# Substitutions in a nanobody against a BPL/LPL catalytic domain

The target is a BPL/LPL catalytic domain-containing protein from Bacteroidia.

Target sequence: MIKLEKYNLPDIEILKYNESNILVWQPDKTYAILGQRDNIESALNQENILIDNVIVMQRPSGGHSVILSPNTLVVSIISFQSSLTEIKQFFRNCNNYIINALKDQGVKNLEIKGVSDIVLNGKKIVGSSMYRGKDYLFFHAVINISEKVETIAKYLKHPDTEPDYRKGRNHLEFVTSILAQSYKINIKVLKSSLIQHYNN

Starting nanobody, numbered sequentially along the chain: QVQLVESGGGLVQAGGSLRLSCAASRSIFELYIIGWYRQAPGKQRELVADILGDGSTNYADSVKGRFTIARDNAKNTAYLQMNSLKPEDTAVYYCNAFSIDRYGEDLWGQGTQVTVSS

Structure prediction before any mutation:
């Protein structure tokens, strides 16, 4: 029986303060993070989760379930609002920080697909989602630096809904990593670039 | 699959009131953010007001104190009460339902015309 643990990953810290901020962080191990409306039975390959002792948590934001691992990088942004903010523009701004940081290291052929995905050569490398609290917007995204698609496919079931651009592709055909697309990314430089774009 | 249908627009004298309705063809869950946008001729579409599933609201400065957004989840309907209307409020008003939990579903109605005469 898989135990659903309380969400306690590092980005919860920026939710404690009443000020806009960014946290760029690398998971310390493998986690399966359920989207708010996903459940273990529909989203996860339970046998593999149990065999490998993967920690399962559920996040407050929407979107599909994801795998976090040390081969991924997470961008978490909180924005406190003093005036009207269009949520779609907030998403666009946050994804542009990521695109521009990747471009600074020479990554080409990046596009936003759907509302919140960043694709490289037609395959997803970044998934993002957002939560709106009473007076803040919270964005988080996972960048697949070098995680193997086989690992993702091992723990995640094919979702029961999908964006149009996925076109029924299984995980091996739909997702990729920056490394698998033959780009060498310096993670320290990427973190610095993200913070610089966020502050400008 | 989900459709949004606006109603309640029309012609009204300055100082008057209108109530816009946005009916959804099926349940709009608490995670949908409902917004009213407007677009005057030759202008960009702008957010007027939005409301979260928990009832928290946000308003453009130009309509604060005059417009009230509300939602009735049991009826799958959102409302924009517009009081003290001004000629500058003349626009096509659009309902939007936005949710991240289904790939950022971004649903728009066809719009309803509001015309405020001086």
């Amino acid at each position: 029986m898989i135990k659903l643990e309380k969400y306690n990953l590092p980005d919860i810290e920026i939710l404690k303060y009443n000020e806009s901020n960014i946290l760029v962080w690398q998971p310390d191990k493998t986690y399966a993070i359920l989207g708010q409306r996903d459940n273990i039975e529909s989203a996860l390959n339970q046998e593999n989760i149990l065999i490998d002792n993967v920690i399962v948590m559920q996040r407050p934001s929407g979107g599909h379930s994801v795998i976090l691992s040390p081969n991924t990088l997470v961008v978490s942004i909180i924005s406190f609002q003093s005036s009207l903010t269009e949520i779609k523009q907030f998403f666009r701004n946050c994804n542009n920080y990521i695109i521009n940081a990747l471009k600074d290291q020479g990554v080409k052929n990046l596009e936003i697909k759907g509302v919140s995905d960043i694709v490289l050569n037609g395959k997803k490398i970044v998934g993002s989602s957002m939560y709106r609290g009473k007076d803040y917007l919270f964005f988080h995204a996972v960048i697949n630096i070098s995680e193997k698609v086989e690992t993702i496919a091992k723990y995640l079931k094919h979702p029961d809904t999908e964006p149009d651009y996925r076109k029924g592709r299984n995980h091996l055909e739909f997702v990729t990593s920056i490394l698998a697309q033959s780009y060498k990314i310096n993670i320290k430089v990427l973190k610095s670039s993200l913070i610089q774009h966020y502050n400008n | 699959q989900v459709q949004l249908v606006e109603s309640g627009g029309g012609l009204v004298q300055a100082g008057g009131s209108l109530r816009l309705s946005c009916a959804a063809s099926r349940s709009i869950f608490e995670l949908y953010i409902i917004g009213w946008y407007r677009q005057a001729p030759g202008k960009q579409r702008e957010l007027v007001a939005d409301i979260l599933g928990d009832g928290s609201t946000n308003y453009a400065d130009s309509v604060k104190g005059r417009f009230t957004i509300a939602r009735d989840n049991a009826k799958n309907t959102a409302y924009l009460q517009m009081n003290s209307l001004k000629p500058e409020d003349t626009a096509v008003y659009y309902c939007n339902a936005f949710s991240i939990d289904r790939y950022g579903e971004d649903l728009w109605g066809q719009g309803t015309q509001v015309t405020v005469s001086s």

All structures and binding outcomes here are computed predictions, not measurements.

## Round 1: S99D and G104Y

What happens when the nanobody's CDR3 takes aspartate at 99 and tyrosine at 104? The pair is predicted to strengthen binding greatly and becomes the running best.

Gly104 only grazed the target's Val115, whereas Tyr104 hydrogen-bonds to the target's His64 and lies against Thr161, Glu162 and Pro163. Position 99 has no lasting contact before or after. The pose shifts: the binder's Arg102 and Tyr103 gain hydrogen bonds to the target backbone at Gly63 and Gly62, respectively, while its Ile100 leaves the target's Phe91 and Met130. This rearrangement may explain the gain, though neither substitution can be credited alone.

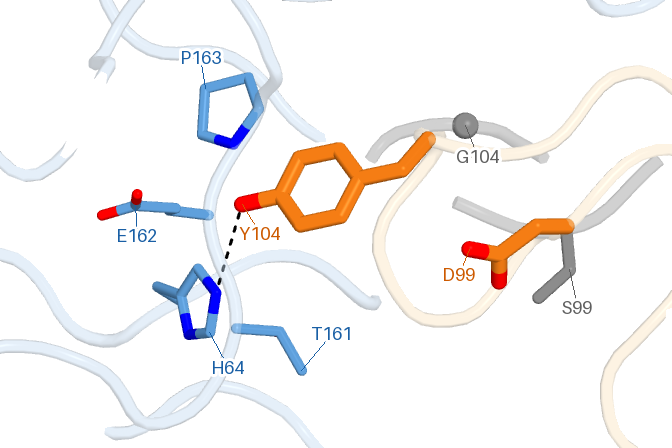
G104Y and S99D with target His64, Thr161, Glu162 and Pro163, the old binder laid onto the new pose, with old side chains gray, new ones orange and target residues blue. Here and below, any dashes link polar atoms that lie close in one sampled model; a bond that most other predictions lack is treated as absent in the text.

## Round 2: I33L

Does swapping isoleucine for leucine in CDR1 matter? I33L is predicted to strengthen binding, and it joins the running best.

Both side chains rest against the target's helical Ile87. With leucine, the binder's Ile100 also meets Ile87, while its Phe98 lets go. Moving the side-chain branch probably lets these hydrophobic groups fit together better.

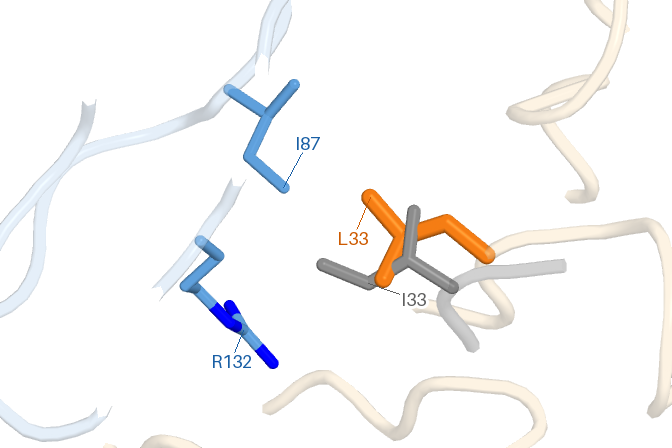
I33L with target Ile87 and Arg132.

## Round 3: Y103F

What if Tyr103 in CDR3 loses its hydroxyl? Y103F is predicted to weaken binding and is set aside.

Tyr103 sits among the target's Gly62, Gly63, Phe91, Ser116 and Ser129, hydrogen-bonding to the backbone of Gly62 and Met130. Phenylalanine occupies much the same site without those bonds. The binder's Tyr104 gains backbone partners on the target, but these apparently do not compensate.

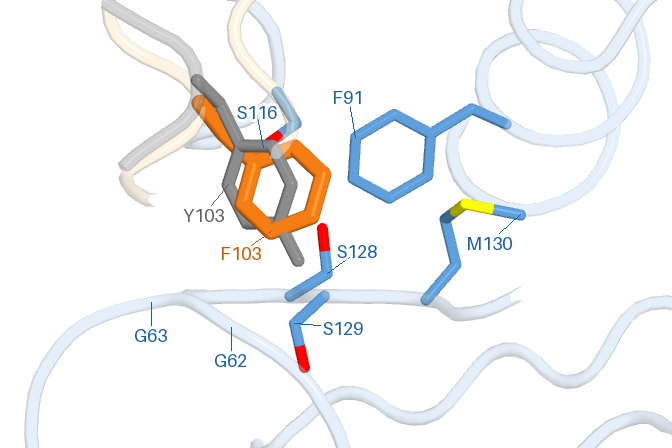
Y103F with target Gly62, Gly63, Phe91, Ser116, Ser129 and Met130.

## Round 4: F98L and Y104F

How does CDR3 fare with leucine at 98 and phenylalanine at 104? Together they are predicted to weaken binding, so neither is kept.

Phe98 touched the target's Lys88 and Val115, and the smaller leucine retains only Val115. Phe104 stays against the target's His64 and 161–163 loop but gives up the hydrogen bond to His64. Either loss could contribute.

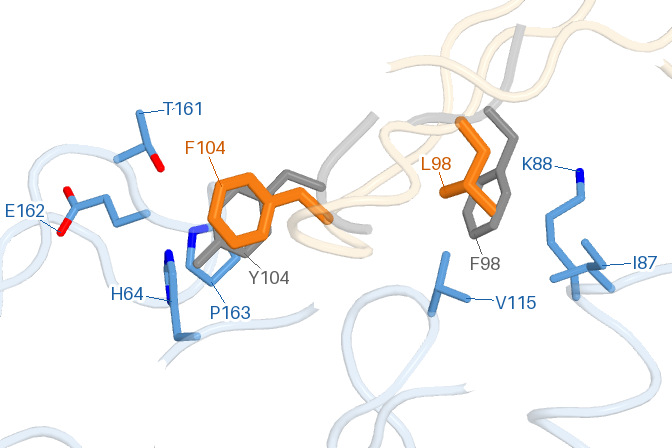
F98L and Y104F with target His64, Lys88, Val115 and Thr161 to Pro163.

## Round 5: Y104N

What does a small polar side chain do at 104? Y104N is predicted to leave binding about the same, and the running best keeps tyrosine.

Asparagine loses the target's His64 but hydrogen-bonds to Thr161 and still touches Glu162 and Pro163. An aromatic ring therefore seems optional when another side chain can engage this loop.

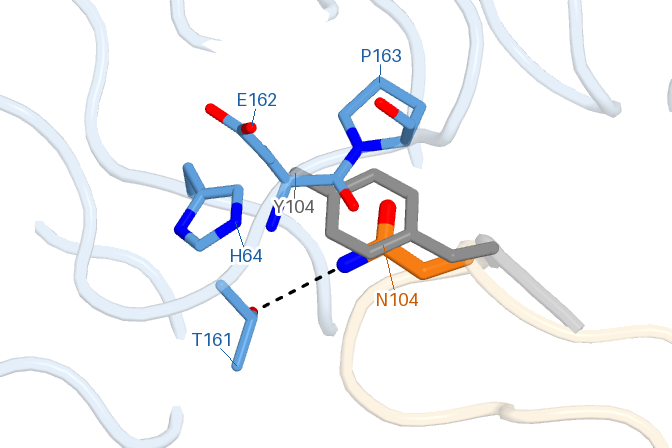
Y104N with target His64, Thr161, Glu162 and Pro163.

## Round 6: Y103I

How does a branched aliphatic residue compare with tyrosine at 103? Y103I is predicted to weaken binding sharply and is discarded.

Isoleucine touches the target's Phe91, Val115 and Ser129, but loses the backbone hydrogen bonds and the contact with Gly62 and Gly63. Phenylalanine kept the glycine contacts and cost less, suggesting that a flat ring's reach matters as well as the hydroxyl.

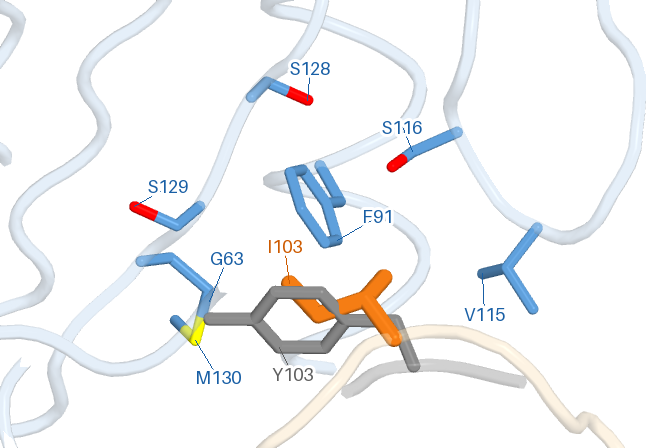
Y103I with target Gly63, Phe91, Val115, Ser129 and Met130.

## Round 7: T57D and F98V

What follows from aspartate at 57 in CDR2 and valine at 98? Predicted binding weakens greatly, and the running best stands.

Thr57 merely brushed the target's Arg132, and Asp57 finds no steady partner. Val98 still meets the target's Lys88 and Val115, but the binder's Asn96 loses its hydrogen bond to Lys88, and its Ile100 leaves the target's Ile87. A smaller residue at 98 may support these neighbors less well, although T57D could share the blame.

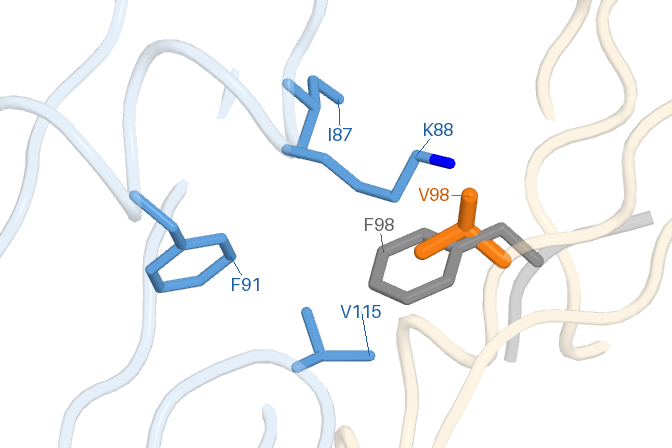
F98V with target Ile87, Lys88, Phe91 and Val115.

## Round 8: N58E and Y103F

What if glutamate at 58 in CDR2 accompanies phenylalanine at 103? This combination is predicted to weaken binding and is dropped.

Glu58 keeps asparagine's contact with the target's Leu84 and reaches Arg132, though without a salt bridge. Phe103 again lacks tyrosine's hydrogen bonds to the target backbone. The result resembles Y103F alone, so glutamate offers no evident rescue.

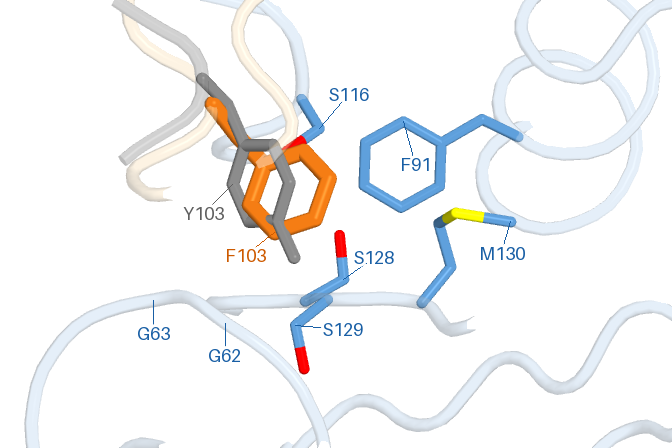
Y103F with target Gly62, Gly63, Phe91, Ser129 and Met130.

## Round 9: D50E and D101L

What comes of lengthening Asp50 in CDR2 and making Asp101 in CDR3 hydrophobic? The model predicts much weaker binding, and both aspartates stay.

Asp50 formed a salt bridge with the target's Arg132, whereas Glu50 only skims Leu84 and Thr85. Leu101 keeps the backbone hydrogen bond to the target's Gly63 and still touches Arg37, but cannot pair with its charge. Losing both salt bridges is the likely cause, and the glutamate suggests that charge needs the proper reach.

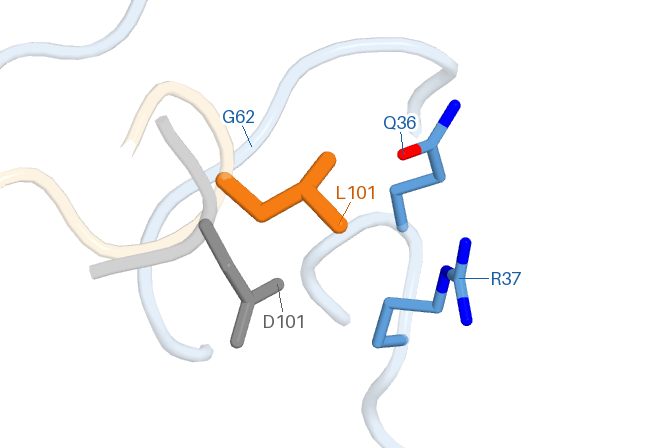
D101L with target Gln36, Arg37 and Gly62.

## Round 10: Y103W

How does a larger ring behave at 103? Y103W is predicted to weaken binding severely, so tyrosine remains.

Tryptophan contacts the target's Phe91, Val115, Ser116 and Met130 and hydrogen-bonds to Ser129. However, it loses Gly62, Gly63 and tyrosine's backbone hydrogen bonds. The bulkier ring probably cannot sit where tyrosine does.

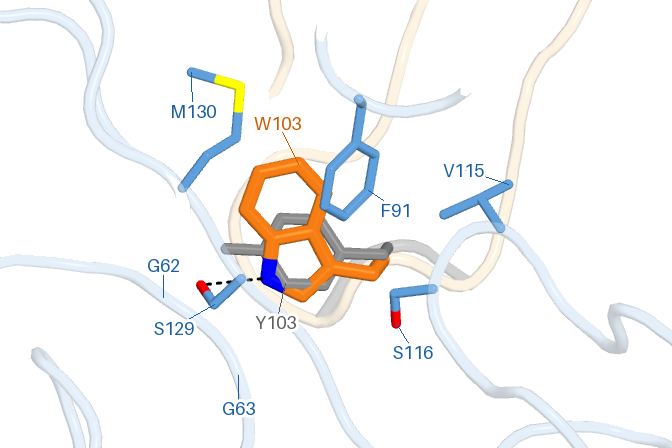
Y103W with target Gly62, Gly63, Phe91, Val115, Ser116, Ser129 and Met130.

## Round 11: N58A and Y104F

What about alanine at 58 with phenylalanine at 104? Predicted binding is essentially unchanged, and the running best is retained.

Ala58 has only faint contact with the target's Leu84 and Arg132. Phe104 again lies along the target's His64 and 161–163 loop without a hydrogen bond. That bond looks dispensable here, which points tentatively to F98L, or its combination with Y104F, as the trouble in round 4.

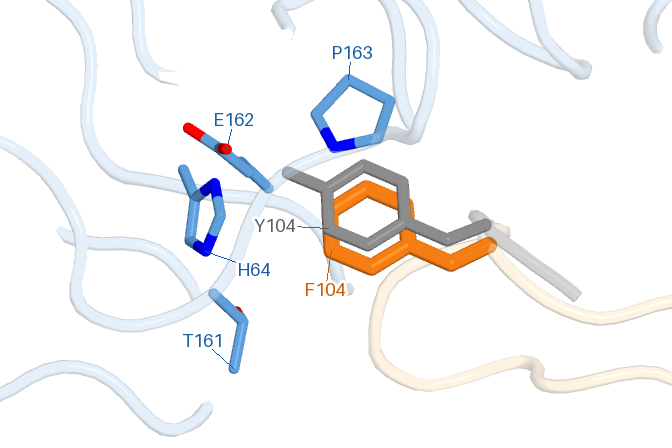
Y104F with target His64, Thr161, Glu162 and Pro163.

## Round 12: F98R and Y103I

How do arginine at 98 and isoleucine at 103 work together? They are predicted to weaken binding drastically and are rejected.

The model cannot place this binder reliably, so its contacts cannot be interpreted. Y103I was already costly alone. Arginine might also be repelled by the target's Lys88, which Phe98 touched, but that is conjecture.

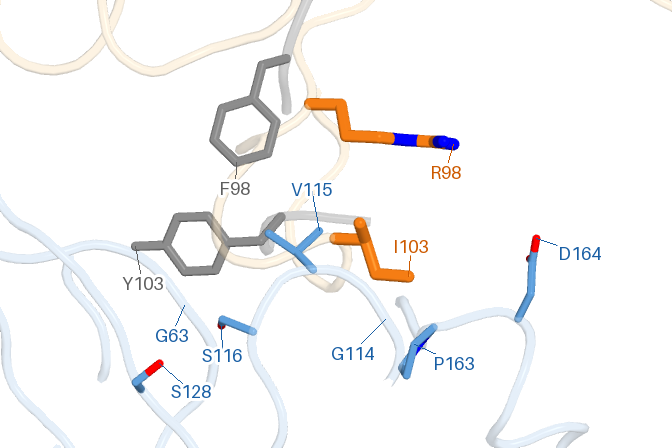
F98R and Y103I with target Gly63, Val115, Ser116 and Pro163.

## Round 13: L33Y

What does an aromatic residue do at 33 in CDR1? L33Y is predicted to weaken binding, and leucine stays.

Tyrosine touches the target's Ile87 just as leucine did, and the binder's Phe98 regains contact there. The contacts do not explain the decline, though a compact aliphatic group may simply fit better.

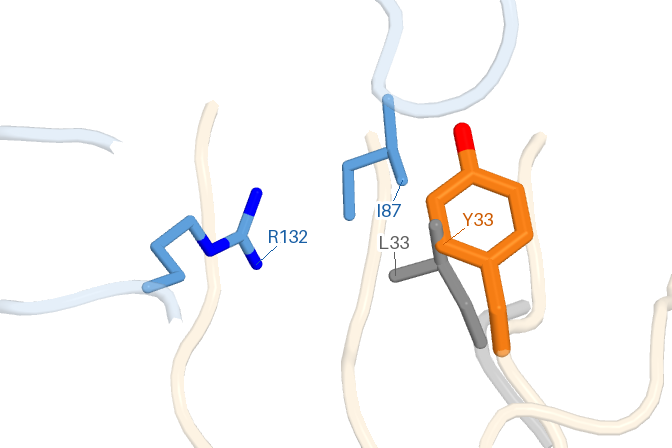
L33Y with target Ile87 and Arg132.

## Round 14: L31Y and Y104K

What happens with tyrosine at 31 in CDR1 and lysine at 104? A large weakening of binding is predicted, and neither is carried forward.

Leu31 leaned on the target's Arg37, which Tyr31 hardly reaches. Lys104 leaves the target's His64, Thr161 and Glu162 and forms a salt bridge with Asp117, close to the like-charged Lys124. The pose shifts, and the binder's Arg102 loses its hydrogen bond to the target's Gly63. These disruptions apparently outweigh the new salt bridge, though each substitution's share is unknown.

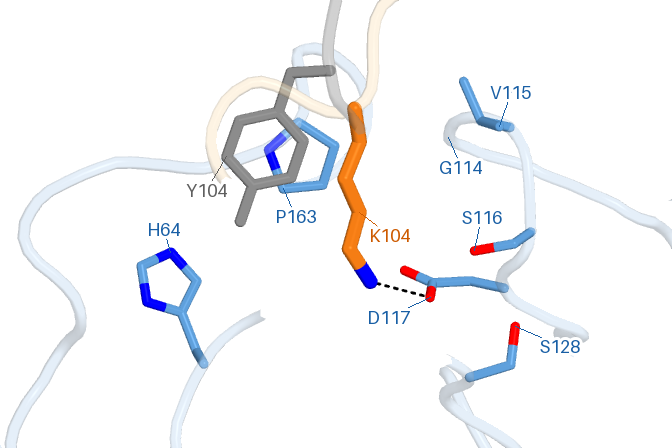
Y104K with target His64, Gly114, Val115, Asp117 and Pro163.

## Round 15: Y103L

How does leucine fare at 103? Y103L is predicted to weaken binding substantially and is not adopted.

Like isoleucine, it touches the target's Phe91, Val115 and Ser129 while losing Gly62, Gly63 and the backbone hydrogen bonds. Hydrophobicity alone seems insufficient at this site.

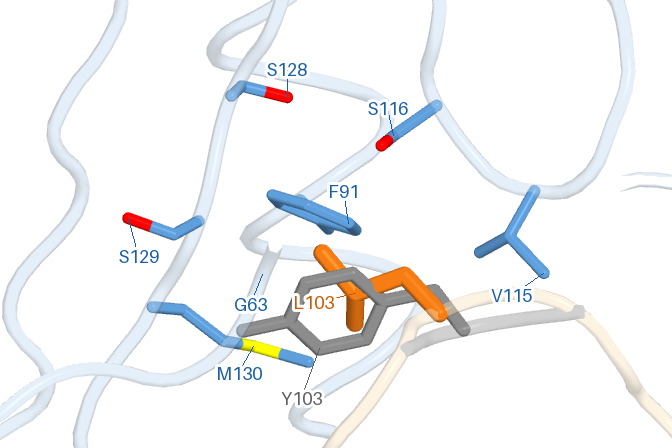
Y103L with target Gly63, Phe91, Val115, Ser129 and Met130.

## Round 16: L52M and N58G

What do methionine at 52 and glycine at 58 do for CDR2? The pair is predicted to strengthen binding and becomes the running best.

Met52 lies against the target's Arg132, as leucine did, while Gly58 gives up most of asparagine's contact with the target's Leu84. No new partner explains the gain. Flexible methionine may follow the arginine more closely, or glycine may ease the backbone, but their effects cannot be separated.

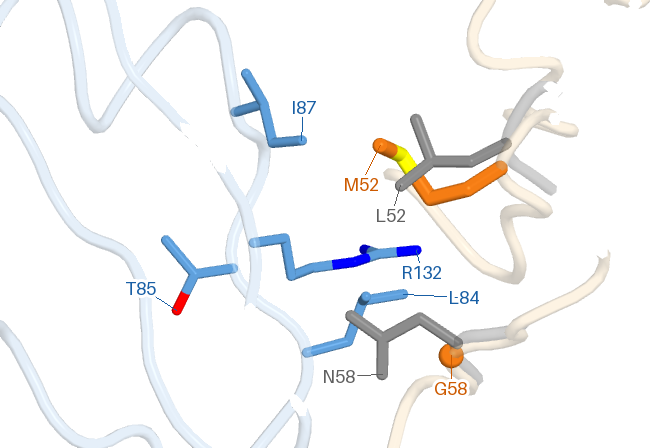
L52M and N58G with target Leu84, Thr85, Ile87 and Arg132.

## Round 17: F98L and I100M

What if CDR3 takes leucine at 98 and methionine at 100? Binding is predicted to hold roughly steady, so the running best is unchanged.

Leu98 keeps the target's Lys88 and trades Val115 for Ile87. Met100 retains isoleucine's contact with Ile87 and extends to the target's Met130, while the binder's Asn96 loses its hydrogen bond to Lys88. Gains and losses may cancel.

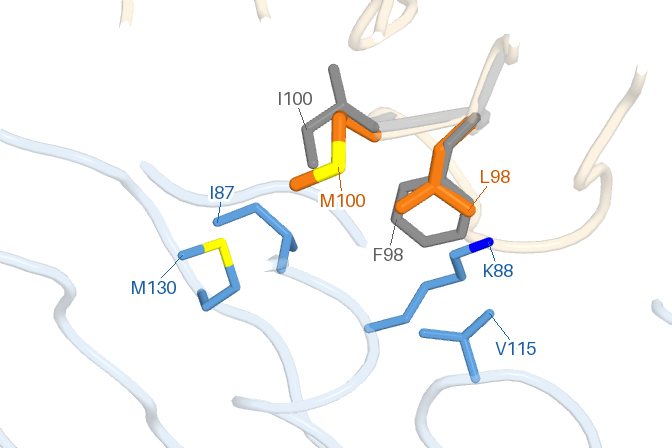
F98L and I100M with target Ile87, Lys88, Val115 and Met130.

## The overall best design

The best design comes from round 16 and carries I33L, L52M, N58G, S99D and G104Y. It is predicted to bind much more strongly than the starting nanobody, with a confidently modelled interface.

Final sequence: QVQLVESGGGLVQAGGSLRLSCAASRSIFELYLIGWYRQAPGKQRELVADIMGDGSTGYADSVKGRFTIARDNAKNTAYLQMNSLKPEDTAVYYCNAFDIDRYYEDLWGQGTQVTVSS

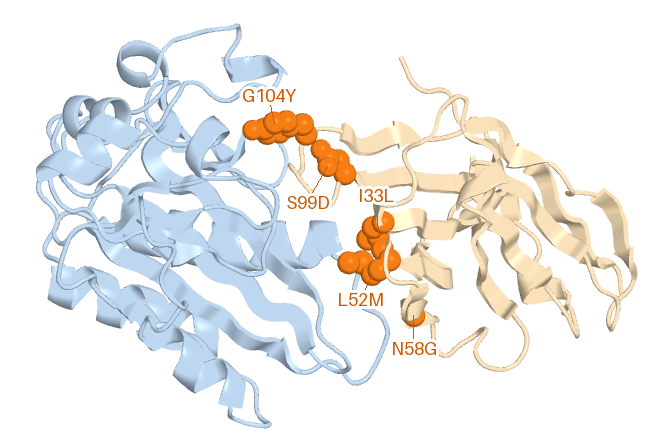
The whole final complex, with the target pale blue, the binder pale orange and side chains that differ from the start as orange spheres.

## What the predictions favor against this target

The predictions most clearly favor tyrosine at binder position 103, with its ring beside the target's Gly62, Phe91 and Ser129 and a hydrogen bond to the Met130 backbone. Position 104 is more tolerant: tyrosine, asparagine or, in one pairing, phenylalanine can engage the target's 161–163 loop.

The favored design also matches the target's charges. Binder Asp50, Asp101 and Asp106 pair with target Arg132, Arg37 and Lys88, respectively, and binder Arg102 pairs with target Asp38. The last two pairings were never tested by substitution, nor were the framework contacts of binder Tyr37 and Leu47 around target Leu84 and Glu86.

Hydrophobic side chains complete the interface. The predictions favor leucine at binder position 33 and isoleucine or methionine at 100 against target Ile87, and phenylalanine at 98 against target Lys88 and Val115. They also favor Met52, beside target Arg132, together with Gly58.

The clearest things to avoid are phenylalanine, leucine, isoleucine or tryptophan at binder position 103, and tyrosine at 33. On the less certain evidence of paired substitutions, the predictions also discourage valine or arginine at 98, tyrosine at 31, lysine at 104, and disturbing the salt bridges of Asp50 and Asp101.